The target is translation initiation factor IF-1 from Candidatus Shapirobacteria, or possibly one domain of it.

Target sequence: MKEAQVKGTVTEVLPDQLFRVKLEDGRVIVCYLAGKLKMHHIRCLAGDTVSLVLSPDGNKGRITYRG

Starting minibinder sequence: SVVEEIKEKFRELFEEVKKVEDFDKEYDYYDNKFFRIITGYDFEDARKAFNEVLEEVIKEGNRKLIPLVAILGATVAASEKEIERLDKIYDKYN

In silico complex, binder last:
């Protein structure tokens, strides 16, 4: 029902406003920054802790911040 | 084509968004639906499809819908220039 959020650490800032994030379970995935955050000029740097929602297959993430 | 397939999914999503009474409250739900669409395709195809549908939405002139589409679509913005363009669209109609 409500989307489960997971935590991760940004390991790399990628081109095209994308981010590599290491999840608590050790997986590393590519994440998008939610459009609302981009429009408010929120930036993520390597080392930052983020909250995110996983894609259905678990291979991508959408960074939502701590909400 | 793949781009046209994505555009149709965006059109369907934005028809739902058009009917939303309190978008600030519903933002995360629709942001997640947008996200689910784009993760099913190549990033560049999704970005192209979004930009084309954005032009369609602007042409329709629905002042309530346009800023909502801009903030959702910022998810596929690849540069600060693209983010600024969407921000200007948002401010113009909001």
């Amino acid at each position: 029902m409500k989307e489960a959020q997971v935590k991760g650490t940004v390991t790399e800032v990628l081109p095209d406003q994308l981010f590599r994030v290491k999840l608590e379970d050790g997986r590393v995935i590519v994440c998008y920054l939610a459009g609302k955050l981009k429009m408010h000029h929120i930036r993520c740097l390597a080392g930052d802790t983020v909250s995110l929602v996983l894609s259905p297959d678990g291979n991508k993430g959408r960074i939502t911040y701590r909400g | 084509s793949v781009v046209e397939e994505i555009k149709e999914k965006f059109r369907e999503l934005f028809e739902e968004v058009k009917k939303v009474e309190d978008f600030d409250k519903e933002y995360d739900y629709y942001d997640n639906k947008f996200f689910r669409i784009i993760t099913g395709y190549d990033f560049e195809d999704a970005r192209k499809a979004f930009n084309e549908v954005l032009e369609e939405v602007i042409k329709e002139g629905n002042r309530k819908l346009i800023p909502l589409v801009a903030i959702l679509g910022a998810t596929v913005a690849a540069s600060e220039k693209e983010i600024e363009r969407l921000d200007k669209i948002y401010d113009k109609y909001n």

However plausible they seem, all the structures and binding effects described here are computed, not measured.

The first mutant, p.Phe43Ile, alters a residue in the binder's third helix that rests against the target's Asp16 and Tyr32. Predicted binding is unchanged, and the starting sequence remains the working design. Isoleucine still reaches Tyr32 but not Asp16, which suggests that the ring's contact with the aspartate contributes little.

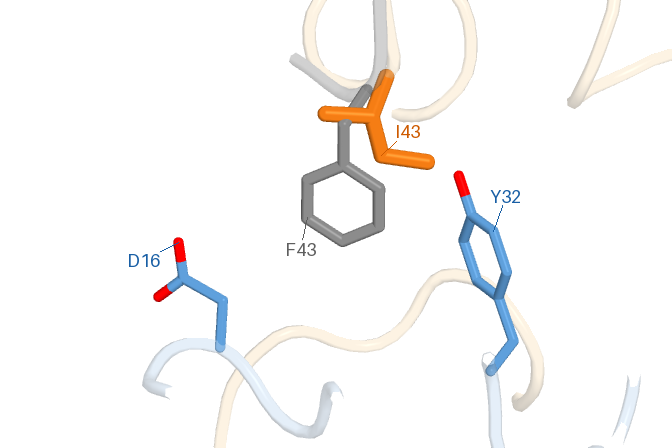
The p.Phe43Ile change beside target Asp16 and Tyr32, with the old side chain gray, the new one orange and target residues blue. Throughout, dashed lines are the polar contacts of just the one model drawn; the text counts only contacts that most of the models share.

In p.Phe35Trp/p.Ala74Ser, binder Phe35 starts out nestled among target Tyr32, Leu54, Ser55, Lys60, Gly61 and Arg62, while Ala74 lies against target Gly35 and Met39 and hydrogen-bonds to Lys38 through its backbone. Predicted binding is greatly reduced, and the mutant is dropped. No reliable complex emerges. Tryptophan may be too large for its niche, or serine too polar beside the methionine.

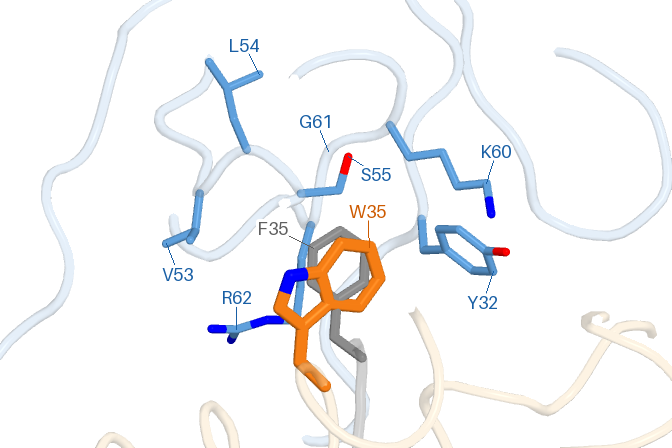
The p.Phe35Trp change among target Tyr32, Leu54, Ser55, Lys60, Gly61 and Arg62.

Next, p.Leu68Ala/p.Asn94Arg replaces binder residues in the fourth helix and at the chain's end, neither in lasting contact with the target. Predicted binding is unchanged, so neither change is kept. The new residues also stay clear of the target, and although binder Asn32 stops packing against target Arg62, that loss appears tolerable.

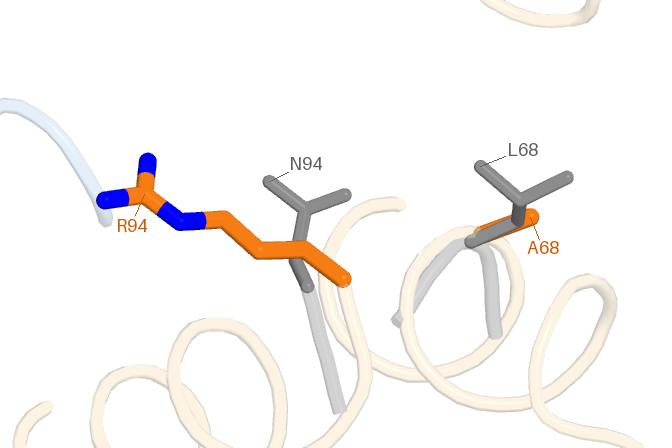
The p.Leu68Ala/p.Asn94Arg changes, with no target residue near enough to draw.

The mutant p.Arg36Gln/p.Ser79His changes a second-helix residue that leans on target Pro56 and a loop residue that grazes target Gln17. Predicted binding is sharply reduced, and the pair is discarded. The model cannot place this binder with confidence, and the modest original contacts do not explain so large an effect.

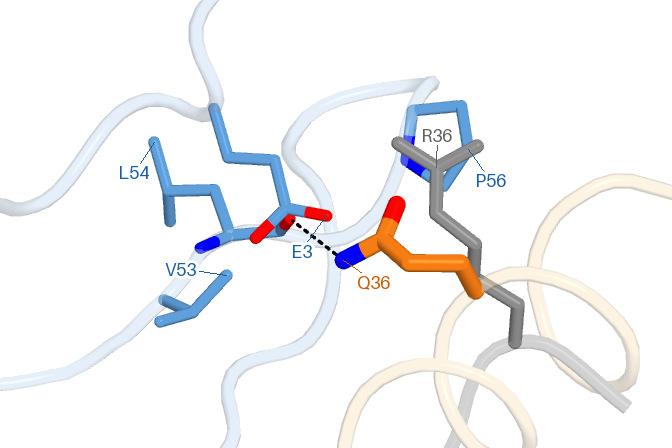
The p.Arg36Gln change near target Glu3, Val53, Leu54 and Pro56.

With p.Asn32Gly/p.Phe43Arg, the binder gives up an asparagine that packs against and hydrogen-bonds to target Glu3 and Arg62, along with the ring lying on target Asp16 and Tyr32. The net result is unchanged predicted binding, and the working design stands. Glycine only brushes the asparagine's former partners, whereas arginine hydrogen-bonds to the Asp16 backbone and lies along Asp16, Leu18 and Tyr32. A loss at one site may offset a gain at the other.

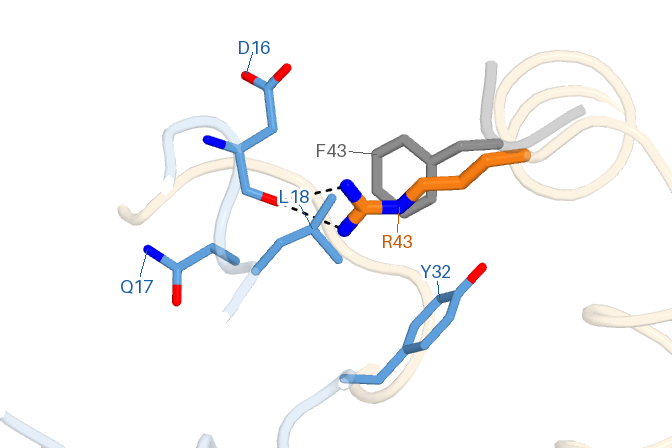
The p.Phe43Arg change with target Asp16, Gln17, Leu18 and Tyr32.

In p.Phe43Tyr/p.Ala78Leu/p.Leu86Lys, the original binder residues touch, respectively, target Asp16 and Tyr32, Asp16 alone, and Met39. Predicted binding is reduced by a wide margin, and the mutant is set aside. There is no dependable pose to inspect. Leucine could crowd the target's loop, or lysine could be a poor neighbor for methionine, but the effects cannot be separated.

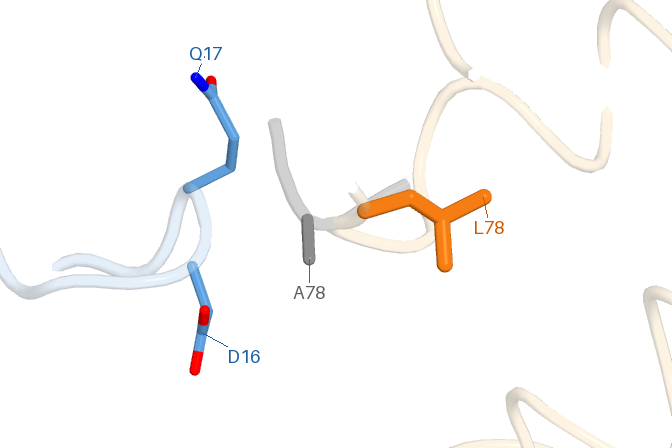
The p.Ala78Leu change near target Asp16 and Gln17, with the mutant laid onto the earlier design's pose.

The single change p.Leu86Arg replaces the fifth-helix leucine that lies against target Met39. Here too predicted binding is greatly reduced, and leucine stays. No convincing complex forms. Because the methionine is also surrounded by binder Ile71, Ala74 and Tyr90, a positive charge probably disturbs a largely nonpolar cluster or the helix packing behind it. The lysine in the preceding mutant may have done likewise.

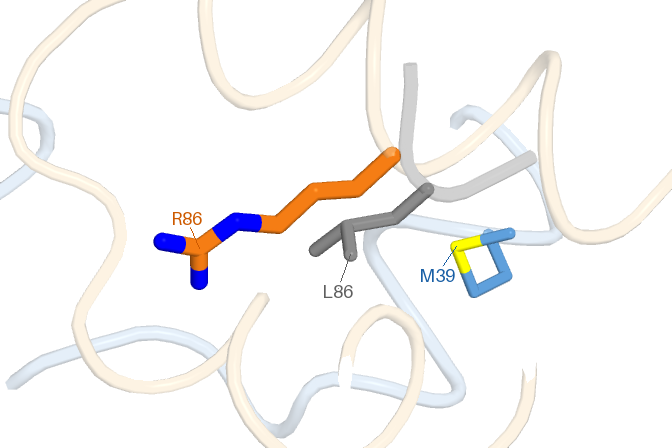
The p.Leu86Arg change beside target Met39.

The mutant p.Asp28Ile/p.Ile83Trp alters an aspartate that forms a salt bridge with target Arg62 and an isoleucine tucked against target Gln17 and Lys38. Predicted binding is heavily reduced, so both changes are abandoned. The binder's placement becomes uncertain. Isoleucine cannot supply the charge pairing and tryptophan needs much more room, so either could be responsible.

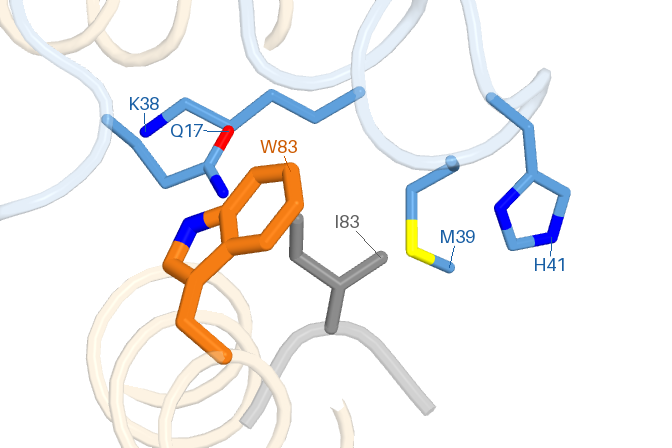
The p.Ile83Trp change near target Gln17, Lys38, Met39 and His41, with the mutant laid onto the earlier design's pose.

In p.Asn32Gln/p.Arg36Val/p.Ala74Met, the outgoing binder residues contact target Glu3 and Arg62, Pro56, and Gly35, Lys38 and Met39, respectively. Predicted binding is unchanged, and the starting sequence is retained. Glutamine keeps a hydrogen bond to Arg62 and reaches the target's Leu54 backbone, valine still meets Pro56, and methionine adds packing against Lys38. Meanwhile, binder Leu86 loses Met39 and Thr39 shifts from target Ser55 to Tyr32. The contacts seem to be redistributed without net benefit.

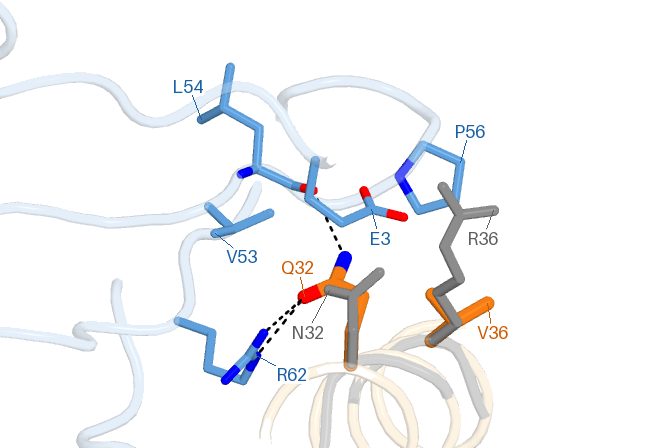
The p.Asn32Gln/p.Arg36Val changes with target Glu3, Val53, Leu54, Pro56 and Arg62.

Now p.Phe43Arg is made alone, again replacing the ring beside target Asp16 and Tyr32. Predicted binding is improved, and this mutant becomes the working design. Arginine hydrogen-bonds to the Asp16 backbone and packs against Leu18 and Tyr32, while binder Glu44 no longer sits close to the like-charged Asp16. Its long stalk and polar tip seem to suit this mixed surface, despite target Lys38 nearby. By implication, p.Asn32Gly masked this benefit earlier.

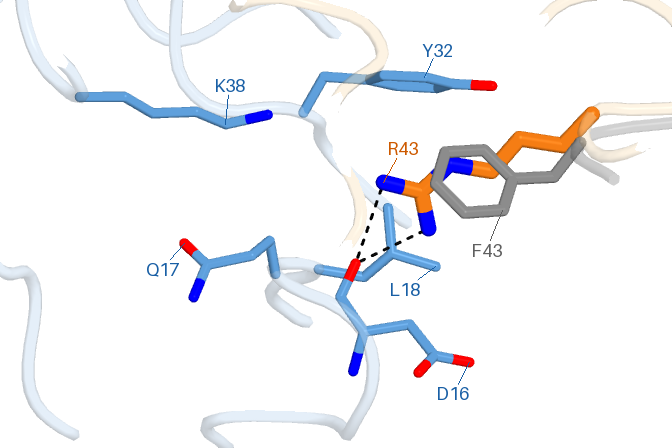
The p.Phe43Arg change with target Asp16, Gln17, Leu18, Tyr32 and Lys38.

The mutant p.Asp28Tyr/p.Tyr29Trp/p.Ala78Tyr changes the binder's salt-bridge partner for target Arg62, a neighbor with no persistent target contact, and the alanine beside target Asp16. Predicted binding is greatly reduced, and none of these is carried forward. Tyr28 merely skims Arg62 and its surroundings, Trp29 stays off the target, and Tyr78 still meets Asp16. Binder Asn32 also loses its packing on Arg62, so weaker engagement of that arginine is a plausible cause.

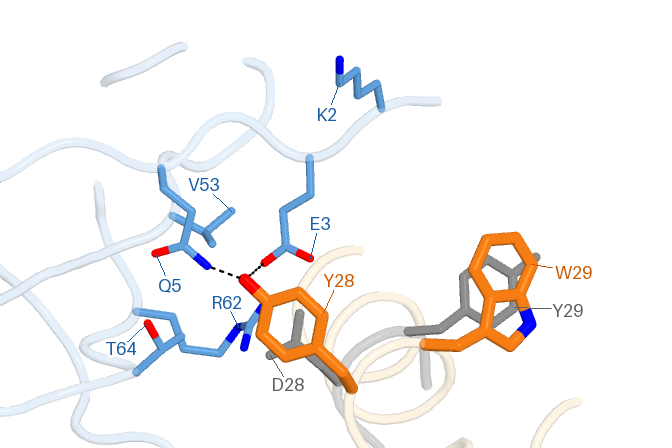
The p.Asp28Tyr/p.Tyr29Trp changes near target Glu3, Gln5, Val53, Arg62 and Thr64.

In p.Asp31Lys/p.Ala70Leu/p.Ala77Arg, binder Asp31 initially forms another salt bridge with target Arg62, Ala70 grazes target Met39, and the Ala77 backbone hydrogen-bonds to target Lys38. Predicted binding is steeply reduced, and the mutant is rejected. No trustworthy pose remains. Reversing the charge at position 31 should turn attraction into repulsion, although the bulkier replacements for the alanines may also contribute.

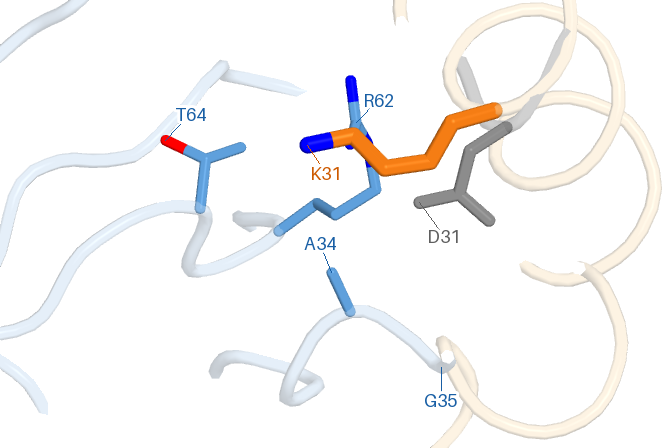
The p.Asp31Lys change near target Ala34, Gly35, Arg62 and Thr64, with the mutant laid onto the earlier design's pose.

Next comes p.Phe35Pro/p.Arg36Phe/p.Ile83Ala, affecting the binder's ring between target Tyr32 and Arg62, its contact with target Pro56, and the isoleucine against target Gln17, Lys38 and Met39. Predicted binding is reduced drastically, so the working design is kept. The model finds no settled arrangement. Proline removes the ring and may distort the second helix, while alanine probably leaves a gap at position 83.

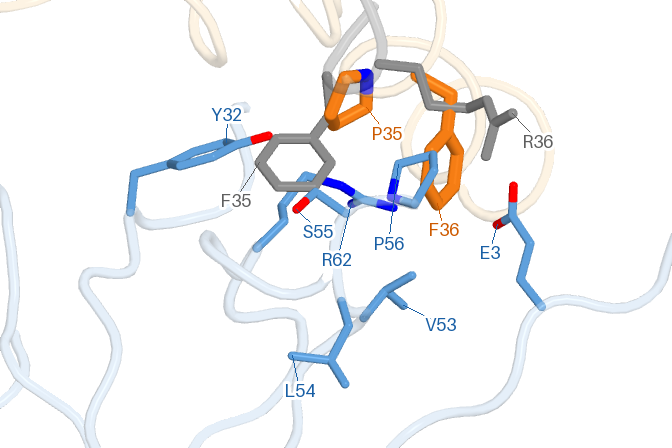
The p.Phe35Pro/p.Arg36Phe changes near target Tyr32, Leu54, Ser55, Pro56 and Arg62.

The change p.Lys48Glu reverses a third-helix charge at a binder position that has no regular contact with the target. Predicted binding is unchanged, and lysine is retained. Glutamate makes no lasting contact either, so charge here probably matters little.

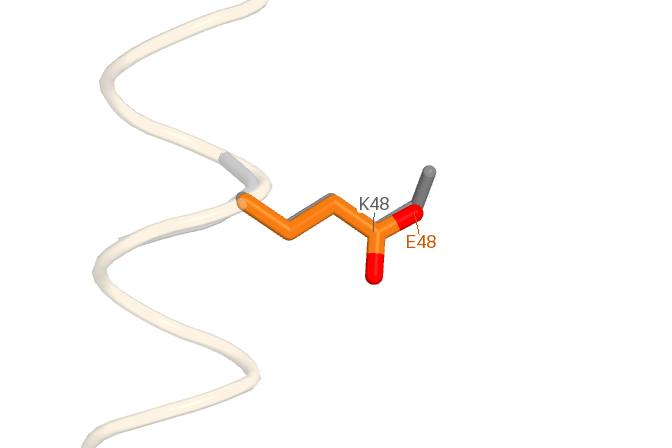
The p.Lys48Glu change, with no target residue near enough to draw.

In p.Asp28Gln/p.Arg36Ile/p.Leu86Met, the original binder residues pair with target Arg62 and lie against target Pro56 and Met39, respectively. Predicted binding is reduced, and the mutant is dropped. Glutamine offers Arg62 a hydrogen bond in place of the salt bridge, isoleucine keeps the Pro56 contact, and methionine scarcely reaches Met39. Every replacement of Asp28 has accompanied a decline, which points to a need for its charge, though none was made alone.

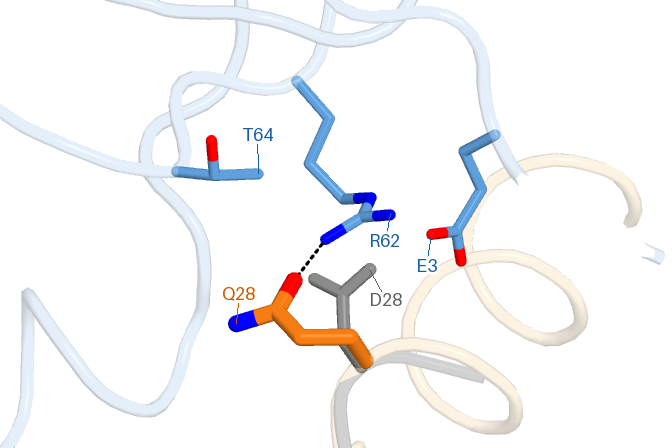
The p.Asp28Gln change with target Glu3, Arg62 and Thr64.

The mutant p.Thr39Ile/p.Arg43Tyr changes a threonine lying on target Ser55 and Lys60, and the arginine that meets target Asp16, Leu18 and Tyr32. Predicted binding is reduced with this pair, which is not adopted. Isoleucine adds contact with Tyr32, and tyrosine preserves the hydrogen bond to the Asp16 backbone but loses Leu18. That bond alone may therefore not account for arginine's advantage, although isoleucine's bulk could also be at fault.

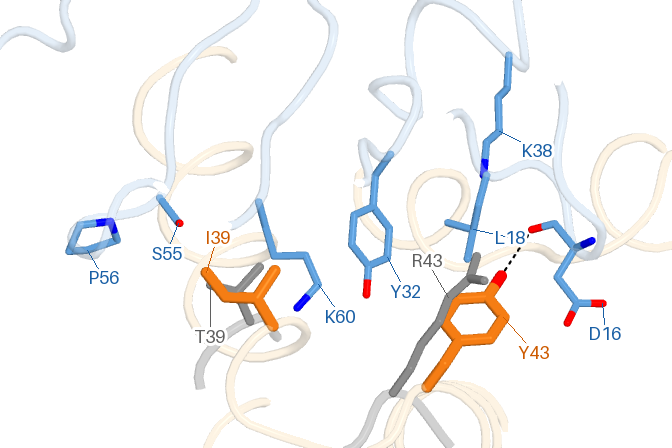
The p.Thr39Ile/p.Arg43Tyr changes with target Asp16, Leu18, Tyr32, Ser55 and Lys60.

On its own, p.Asn94Arg alters the binder's last residue, which lies off the interface. It leaves predicted binding unchanged and is not kept. Arginine finds no stable partner on the target, consistent with the earlier mutant containing it.

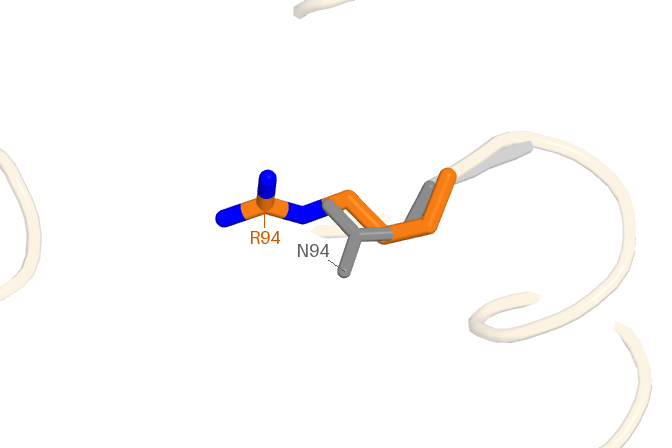
The p.Asn94Arg change, with no target residue near enough to draw.

In p.Arg36Glu/p.Ile71Leu, the outgoing arginine rests on target Pro56 and the isoleucine on target Lys36 and Met39. Predicted binding is improved, and both changes enter the working design. The new residues touch the same partners, so the contacts do not explain the gain. Leucine may fit the fourth helix better, or glutamate may suit a target rich in lysine and arginine.

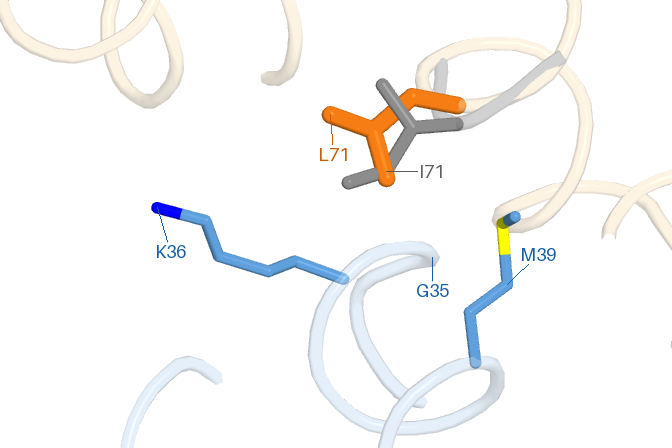
The p.Ile71Leu change with target Gly35, Lys36 and Met39.

The mutant p.Glu12Lys/p.Thr39Val/p.Val76Leu changes a first-helix residue off the interface, the threonine on target Ser55 and Lys60, and a valine that brushes target Lys38. Predicted binding is again improved, and all three changes are kept. Valine at position 39 trades Ser55 for target Tyr32 while retaining Lys60, and the Asp28 backbone gains a hydrogen bond to target Arg62. Lys12 stays off the target and Leu76 only grazes Lys38. A nonpolar group of threonine's size may suit the tyrosine ring, but no mutant isolates this effect.

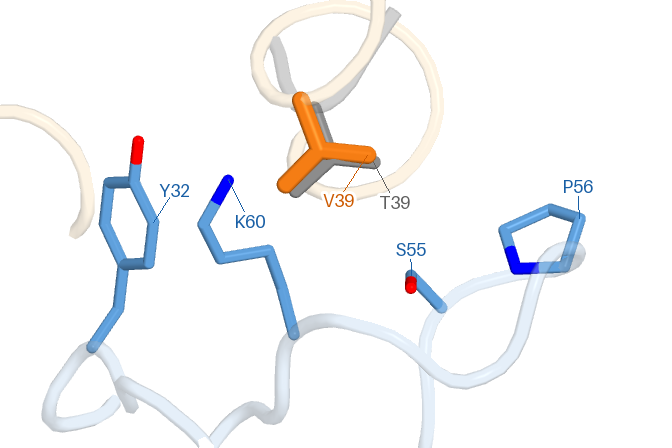
The p.Thr39Val change with target Tyr32, Ser55, Pro56 and Lys60.

The best design overall is thus p.Glu12Lys/p.Arg36Glu/p.Thr39Val/p.Phe43Arg/p.Ile71Leu/p.Val76Leu. Its predicted binding is greatly improved over the start, and its interface is modelled with confidence.

Final sequence: SVVEEIKEKFRKLFEEVKKVEDFDKEYDYYDNKFFEIIVGYDREDARKAFNEVLEEVIKEGNRKLIPLVALLGATLAASEKEIERLDKIYDKYN

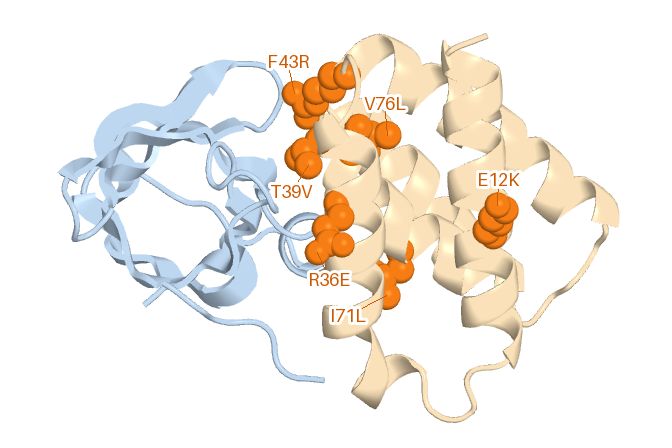
The final complex, with the target pale blue, the binder pale orange and the side chains that differ from the start as orange spheres.

Against this target, the predictions favor a binder that holds target Arg62 with aspartates at positions 28 and 31 and a polar amide at 32. Around target Tyr32, they favor phenylalanine at 35, supported by Ile38 and a compact valine at 39, and arginine at 43, the only change shown to help on its own. Target Met39 is best surrounded by the binder's largely nonpolar Leu71, Ala74, Ile83 and Tyr90, with leucine kept at 86. Nearby, the backbone of binder residues 74, 75 and 77 supplies hydrogen bonds to target Lys38.

The clearest thing to avoid is arginine, and probably any positive charge, at binder position 86. With less certainty, since they come from combined changes, the predictions also argue against removing the acids that face target Arg62, replacing Phe35, greatly resizing Ile83 or enlarging Ala78. Changing the charge at binder positions 48 and 94, away from the interface, offers no predicted gain.